A leucine on a β-strand, with an arginine and a proline nearby, is the landmark of this site on an OB domain-containing protein from Planctomycetota. The binder facing it is a helical miniprotein of 68 residues.

Target: MPANTSHAFITDFEASQYVEGIYTIRNGQLGLTRSGKPYLKALIGDRSGQIPARMWNVTEQVFDSIPRDGFVLIEAQTQPYQGEIQLIIQNIQPATDVTDDDLRQLIPTTERDIDQMFDELTALLGTLEHPAICGLVNAYLDDEDLMTSFRRAPAAVSMHHAYLGGLLEHTLQLCSLADGMLPRYPMLSRDLVLTGLFLHDMAKCRELKYDAGFSYTDEGQLLGHLVMGSLWLEEKAAEAQAMSGHALPREALMCLHHILISHHGQPEYGAARVPSTAEAVFISRLDELDAKTQMAIDHTKRGRPDTSGEGEAAATDIAPKSPSAAAGIGDTVSSEAGDFSDRVWALGTRLYRPDPLRGGAAGSQPVDAPESQNGFRD

Starting binder: SEEEKKKLEELVKRLKEKFPQDARFIKFFLLNDPEGPDYDFALNELDFLIEKYGDEDFKELKEYVKSL

Co-folded model of the target and the binder:
């Protein structure tokens, strides 16, 4: 397979198209035809979407050789059926040596430079002053396997930061916001706040997995990142003391545990304790502020192109966009988004989308564009 | 039945308006599969999509398919 061939995205597939390359496979199963012959049925996917796929005349040996959820190298042909497309797989094998470039085509991934974000975060953490705190942070940073996982992990399976690199991006965003805000709150410990933010979601790198999409590990299902994070904090604090010679005061360690177990704010959001230190209150509120503000931005289309038919009716992660062929009769139905979003359940409301200041005199319309720019919402 | 097919089409249409790519394969396995409807495959995928999005339209479709 050519090493530099661009990936053919599933949303761009046309009827009777040859497809070759690395894709995700999910929900792989053996089926039986009417004559009793086994065949593979599965979902083949990339960052743009999923497509139903079949491979006729598959043996159990071939089926057992491929992941049911994971990465595969395929040769296939698209096949139209009743106005839809399915993929008929001609050859399939497990994909080996899946590169970071392959992952960017297959799995939602941050648009930011992960190495640069990590450098920014470590530079910010390098400004911490308390020797025991510095030792603790360095025990995490010096753990190469953990930091590799941290840099690649998503922060969620869906919604905010549900992409590769999302955990690092989320962590850096919160630490940067806090650093800008903390001079206004001189009674808060900067060292505790920034350390708490660095650690608060760290265990998501083992709570979540991202091989063929985002889901929970067994540890994540049974323990969750709050409990895992506290277990790791105890281990790292002992390592830090052994390496640096600076013991973290017991009260500071308890406050860090409390930050981790309370940062969701309320028990109905998963917090094991309501925030009960000033730093924990600050962190919990900052985390909520960032998440909900970004969610609102996403659902109001600010900073994104207006794509009226395909996907701008709601703020989307990687999910398919709102339909345009509603009647199923081939008529082109305008799917213009209204001034309000659909209800955003996490916010409990519908959001006004327009930027009310963009239509002003400073924003010149093209001279001949009354119909080409129905206002300024492109 | 024809009544069941029409209800499925209605529920899938609502999903297609919000999640056109995800609804595409659900529609295929429920309505357009040449080997006939595959409710078990569709239910497994609906569980995944409910976890991913949490949207009530996926939950409503799942409950209806379970009733078939």
């Amino acid at each position: 397979m050519p090493a530099n061939t661009s990936h053919a995205f599933i949303t761009d597939f046309e009827a009777s198209q040859y497809v070759e390359g690395i894709y995700t496979i999910r929900n792989g199963q053996l089926g039986l035809t009417r004559s009793g012959k086994p065949y593979l049925k599965a979902l083949i996917g990339d960052r743009s979407g999923q497509i139903p796929a079949r491979m006729w005349n598959v043996t159990e040996q071939v089926f057992d050789s491929i992941p049911r959820d994971g990465f595969v190298l395929i040769e296939a042909q698209t096949q139209p059926y009743q106005g839809e497309i399915q993929l008929i797989i001609q050859n399939i094998q497990p994909a080996t040596d899946v590169t970071d470039d392959d992952l960017r085509q297959l799995i939602p991934t941050t648009e930011r430079d992960i190495d640069q974000m990590f450098d920014e975060l470590t530079a910010l953490l390098g400004t911490l002053e308390h020797p025991a705190i510095c030792g603790l942070v360095n025990a995490y940073l010096d753990d190469e396997d953990l930091m590799t996982s941290f840099r690649r992990a998503p922060a969620a399976v869906s919604m905010h930061h549900a992409y590769l690199g999302g955990l690092l991006e989320h962590t850096l965003q919160l630490c940067s916001l806090a650093d800008g805000m903390l001079p206004r709150y001189p009674m808060l410990s900067r060292d505790l706040v920034l350390t708490g933010l660095f650690l608060h979601d760290m265990a998501k790198c083992r709570e979540l997995k991202y091989d063929a999409g985002f889901s929970y590990t067994d540890e994540g299902q049974l323990l969750g990142h709050l409990v895992m994070g506290s277990l790791w904090l105890e281990e790292k604090a002992a390592e830090a003391q052994a390496m640096s010679g600076h013991a973290l005061p017991r009260e500071a360690l308890m406050c860090l545990h409390h930050i981790l177990i309370s940062h969701h704010g309320q028990p109905e959001y998963g917090a094991a304790r309501v925030p009960s230190t000033a730093e924990a209150v600050f962190i919990s509120r900052l985390d909520e502020l960032d998440a909900k503000t970004q969610m609102a931005i996403d659902h109001t289309k600010r900073g994104r192109p207006d794509t009226s038919g395909e996907g701008e009716a709601a703020a989307t992660d990687i999910a398919p966009k709102s339909p345009s062929a509603a009647a199923g009769i081939g008529d082109t139905v305008s799917s213009e988004a209204g001034d309000f979003s659909d209800r955003v359940w996490a916010l409990g409301t519908r959001l006004y989308r327009p930027d009310p200041l963009r239509g002003g005199a400073a924003g010149s319309q093209p001279v001949d564009a009354p119909e080409s720019q129905n206002g300024f919402r492109d | 039945s024809e009544e069941e097919k029409k209800k499925l089409e209605e529920l899938v249409k609502r999903l297609k308006e919000k999640f056109p790519q995800d609804a595409r394969f659900i529609k295929f396995f429920l309505l357009n599969d040449p080997e006939g409807p595959d409710y078990d495959f569709a239910l497994n995928e609906l569980d995944f999509l409910i976890e991913k999005y949490g949207d009530e339209d996926f939950k409503e479709l799942k409950e209806y398919v379970k009733s078939l």

Every structure and binding effect here is a computational prediction, with no experimental measurement behind it.

At the start, F25, F28 and F29 of binder helix 2 cover a patch around target L43 and P52. From binder helix 3, F41 lies across target N27, Q29, K41, A42 and L43, while E45 and F48 meet target R26. Mutations always refer to the binder.

## Trial 1: K18E and E51Q

What follows from K18E in helix 1 together with E51Q in helix 3?

Prediction: The pair is harmless. Binder K18 has no steady partner, whereas E18 rests against target K321, and Q51 settles on target Y216, which E51 only grazes. The pose shifts, but the new contacts bring no net advantage, so the starting design remains the current lead.

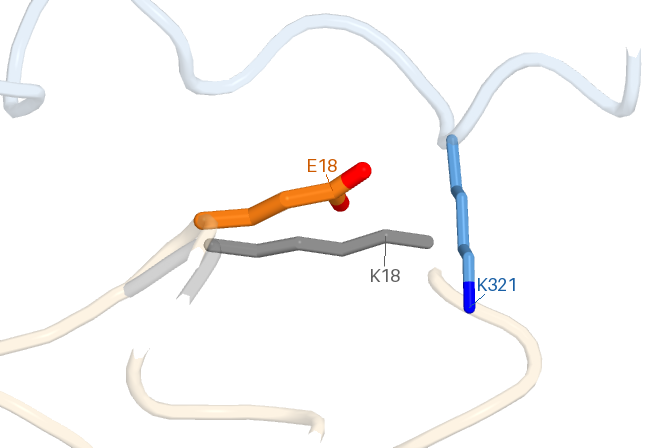
K18E beside target K321, with the old binder overlaid on the new pose, the old side chain gray, the new one orange and target residues blue. The close-ups each come from a single predicted structure, whose polar contacts are dashed; some don't hold up in repeat predictions, and the text doesn't count them.

## Trial 2: N32I, D33Q and E45Q

How does the binder take N32I in helix 2, D33Q in the following loop and E45Q in helix 3?

Prediction: Binding is about the same, and the current lead stands. Binder I32 lies against target Y81, Q82 and E84, which the asparagine only brushes. The salt bridge from position 33 to target R54 becomes a hydrogen bond, and Q45 gives up the bridge to target R26 while touching target N27 and L43. Gains and losses may cancel in the shifted pose.

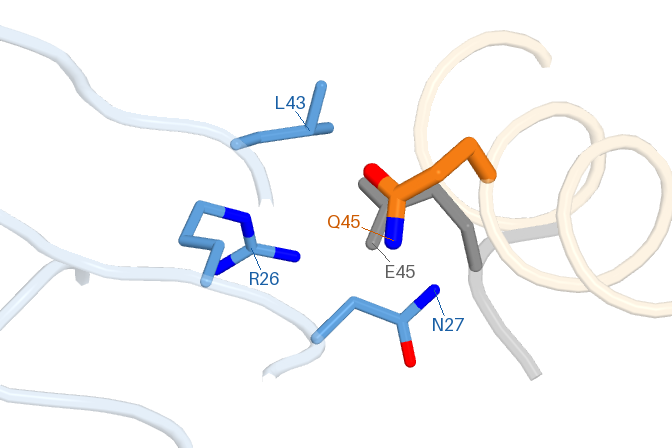
E45Q with target R26, N27 and L43.

## Trial 3: F41H, F48T and K52Q

Can helix 3 accommodate F41H, F48T and K52Q?

Prediction: Together they are harmful, and are dropped. No reliable pose emerges, so the new contacts are unknown. Losing the phenyl rings that cover target L43 and R26 is a plausible cause, though no mutation can be singled out.

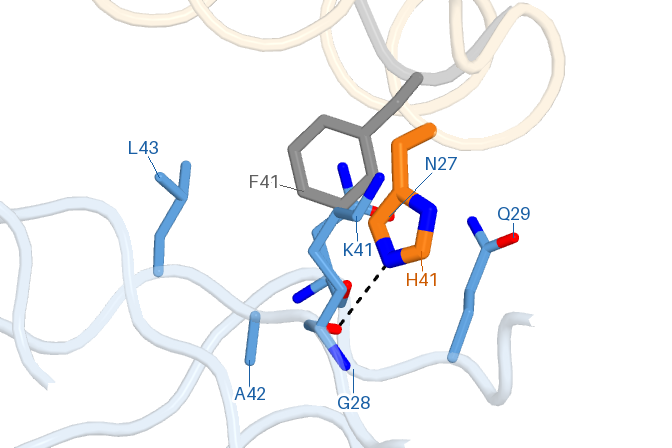
F41H with target N27, Q29, K41 and L43.

## Trial 4: F25I

What does F25I do in helix 2?

Prediction: The design binds far more tightly and becomes the current lead. Binder F25 touches target L43, Q50 and P52; I25 keeps L43 and Q50 as the pose shifts. The contacts alone do not explain so large a gain, but a compact, branched side chain may let the helix seat better.

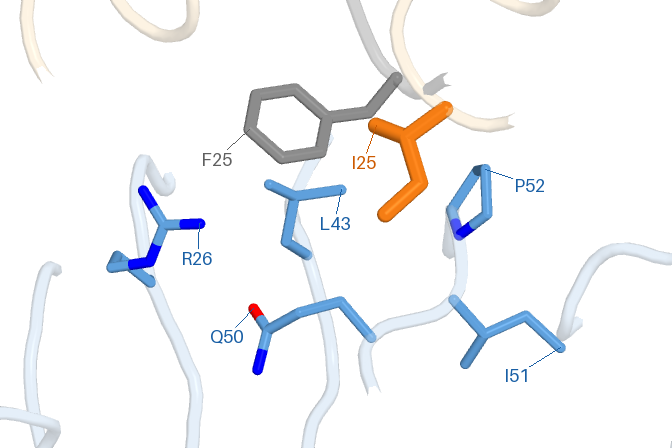
F25I with target L43, Q50 and P52.

## Trial 5: F28Y and P34R

With I25 in place, what comes of F28Y in helix 2 and P34R in the loop after it?

Prediction: The pair is helpful and joins the current lead. Binder F28 rests on target P52 alone, while Y28 also reaches target R54, Y81 and Q86, hydrogen bonding to R54 and Q86. A ring tipped with a hydroxyl suits this border between nonpolar and polar surface. Binder R34 retains the proline's contacts with target R34 and Y81 and adds a backbone hydrogen bond to Y81, as does binder N32. Either mutation, or both, could supply the gain.

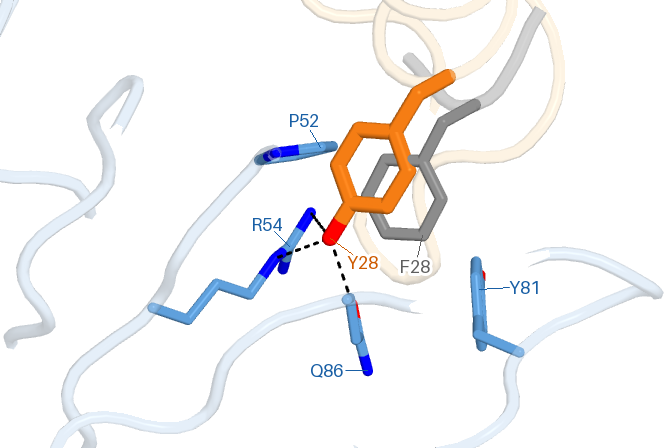
F28Y with target P52, R54, Y81 and Q86.

## Trial 6: D55L

Does D55L, in the loop after helix 3, make a difference?

Prediction: It is harmless, and the current lead is unchanged. Neither aspartate nor leucine holds a steady target contact here. The pose shifts, rearranging contacts around target Y81 and Q82 to no net effect.

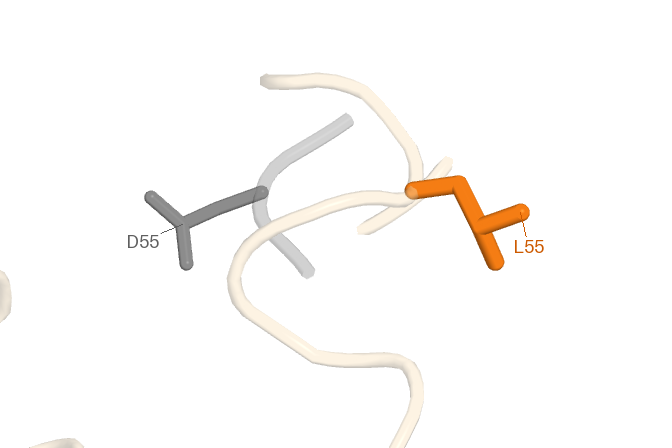
D55L, with the old binder overlaid on the new pose and no target residue near enough to draw.

## Trial 7: F48I

What about F48I in helix 3?

Prediction: This design binds more weakly and is set aside. Both side chains lie against target R26, but a flat ring probably covers arginine better and can offer a cation–π interaction. Binder Y28 also loses its packing against target R54.

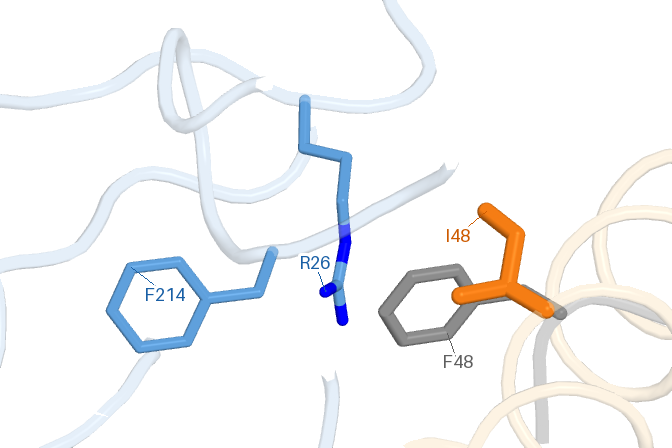
F48I with target R26 and F214.

## Trial 8: R34E and E45H

How do R34E in the loop and E45H in helix 3 fare together?

Prediction: The combination is harmful, so neither is kept. In a shifted pose, binder E34 preserves the backbone hydrogen bonds but no longer lies against target Y81. Binder H45 touches target L43 in place of bridging to target R26. That bridge also disappears in trial 2 without net cost, so its loss may not be the whole explanation.

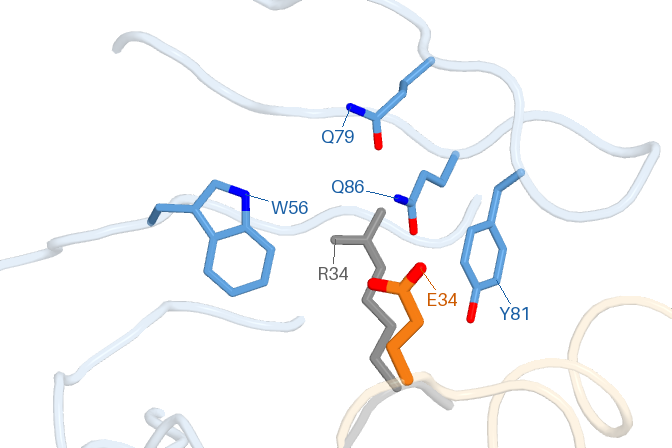
R34E with target W56, Q79, Y81 and Q86.

## Trial 9: F29L

Where does F29L in helix 2 leave the design?

Prediction: Binding is far weaker, and F29 stays. The phenylalanine spans target L43 and P52, whereas leucine finds no steady partner. The pose shifts, and binder N32 loses contacts with target Y81 and Q82. This position seems to need the ring's reach as well as its nonpolar character.

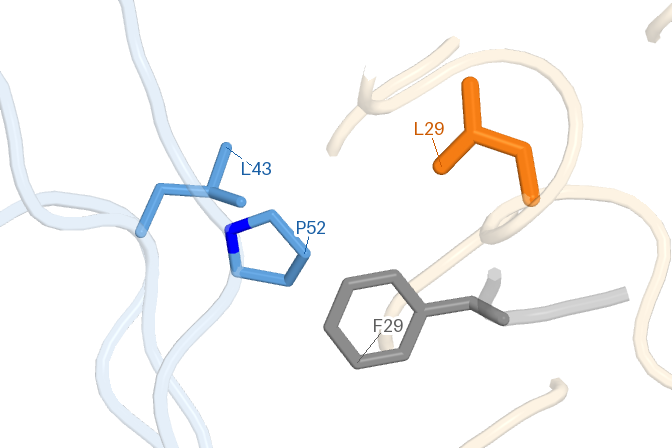
F29L with target L43 and P52.

## Trial 10: E45D

What is the effect of E45D, which shortens an acid in helix 3?

Prediction: The mutation is harmful and is not adopted. Aspartate still forms the salt bridge to target R26, yet binder Y28 stops packing against target R54 and Q86. Perhaps holding the bridge with a shorter side chain disturbs the fit elsewhere.

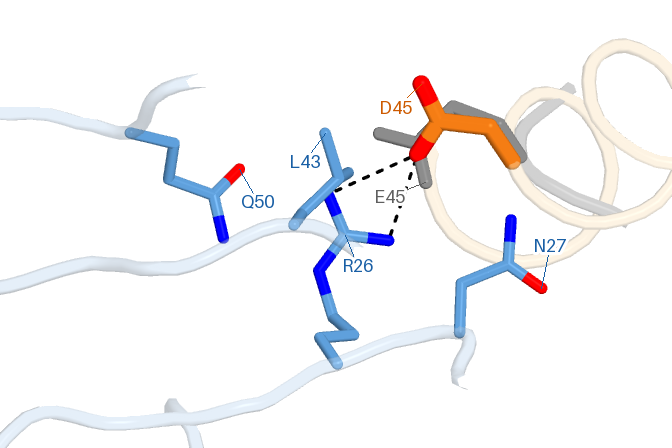
E45D with target R26, N27, L43 and Q50.

## Trial 11: Y28I

How does helix 2 respond to Y28I?

Prediction: The binder holds more weakly, so Y28 remains. Isoleucine touches target Y81 and E84, but gives up target P52 and the hydrogen bonds to target R54 and Q86. As the pose shifts, binder F29 leaves target L43. A short, hydroxyl-free side chain apparently cannot span this surface.

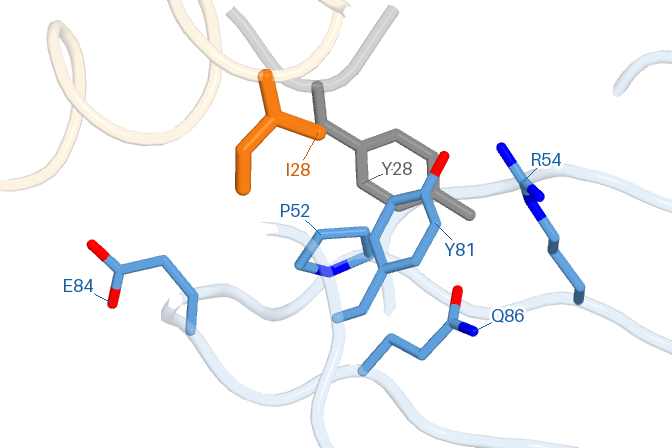
Y28I with target P52, R54, Y81, E84 and Q86.

## Trial 12: R34F, E35W and Y53R

What happens with R34F and E35W in the loop, plus Y53R in helix 3?

Prediction: The set is very harmful and is discarded. The pose shifts, and binder F34 lands on target P52, without the backbone hydrogen bonds to target R34 and Y81. Binder E35 touches target T33 and Y39 and bonds to the backbone of target R34; W35 has no steady partner. Position 53 has none before or after. Loss of the loop's polar anchors is a likely cause, though it is not isolated.

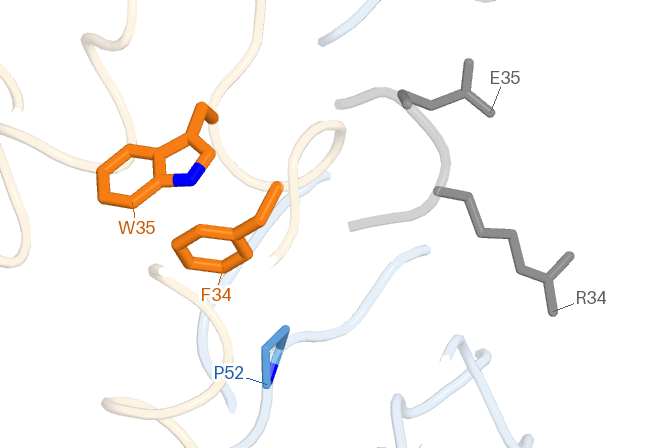
R34F and E35W with target P52, the old binder overlaid on the new pose.

## Trial 13: R14K, N44Q and D55L

What results from R14K in helix 1, N44Q in helix 3 and D55L just beyond it?

Prediction: The design binds more tightly and becomes the current lead. Binder N44 only skims target N27 and Q29, while the longer Q44 hydrogen bonds to both. In the shifted pose, binder L55 now rests on target K321 and S322; position 14 still has no steady contact. D55L alone is neutral in trial 6, which makes Q44 an attractive explanation, but the mutations may act together.

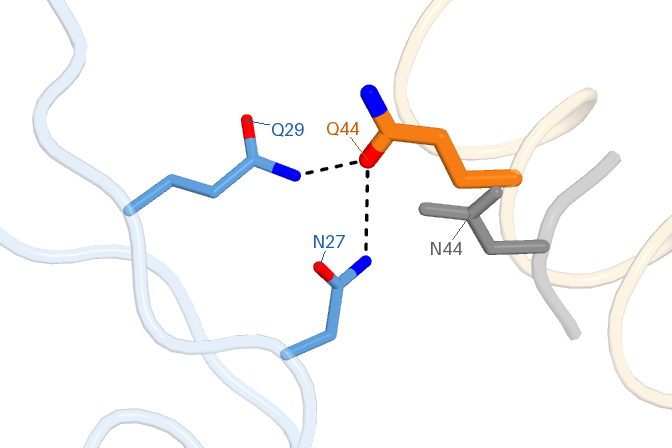
N44Q with target N27 and Q29.

## What this target wants

The best design carries R14K, F25I, F28Y, P34R, N44Q and D55L. It is predicted to bind far more tightly than the start, with a confidently modelled interface.

Final binder: SEEEKKKLEELVKKLKEKFPQDARIIKYFLLNDREGPDYDFALQELDFLIEKYGLEDFKELKEYVKSL

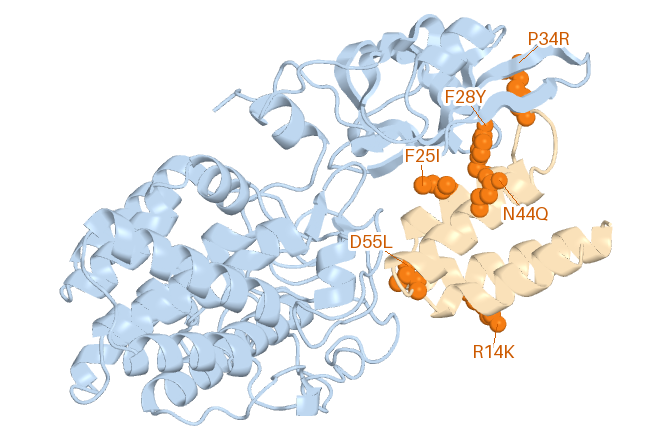
The final complex, with the target pale blue, the binder pale orange and the side chains that differ from the start as orange spheres.

Around target L43 and P52, the predictions favor a compact isoleucine at binder position 25, a phenylalanine at 29, and a tyrosine at 28 that reaches target R54 and Q86. Along helix 3 they favor a ring at 48 and glutamate over aspartate at 45, both facing target R26. Binder F41 across target L43, Q44 beside target N27 and Q29, and the polar loop pair R34 and E35 also belong to the preferred interface, though each is tested only alongside other mutations.

The predictions argue against aliphatic replacements for the rings at binder positions 28, 29 and 48 and, less certainly, against bulky aromatics at 34 and 35.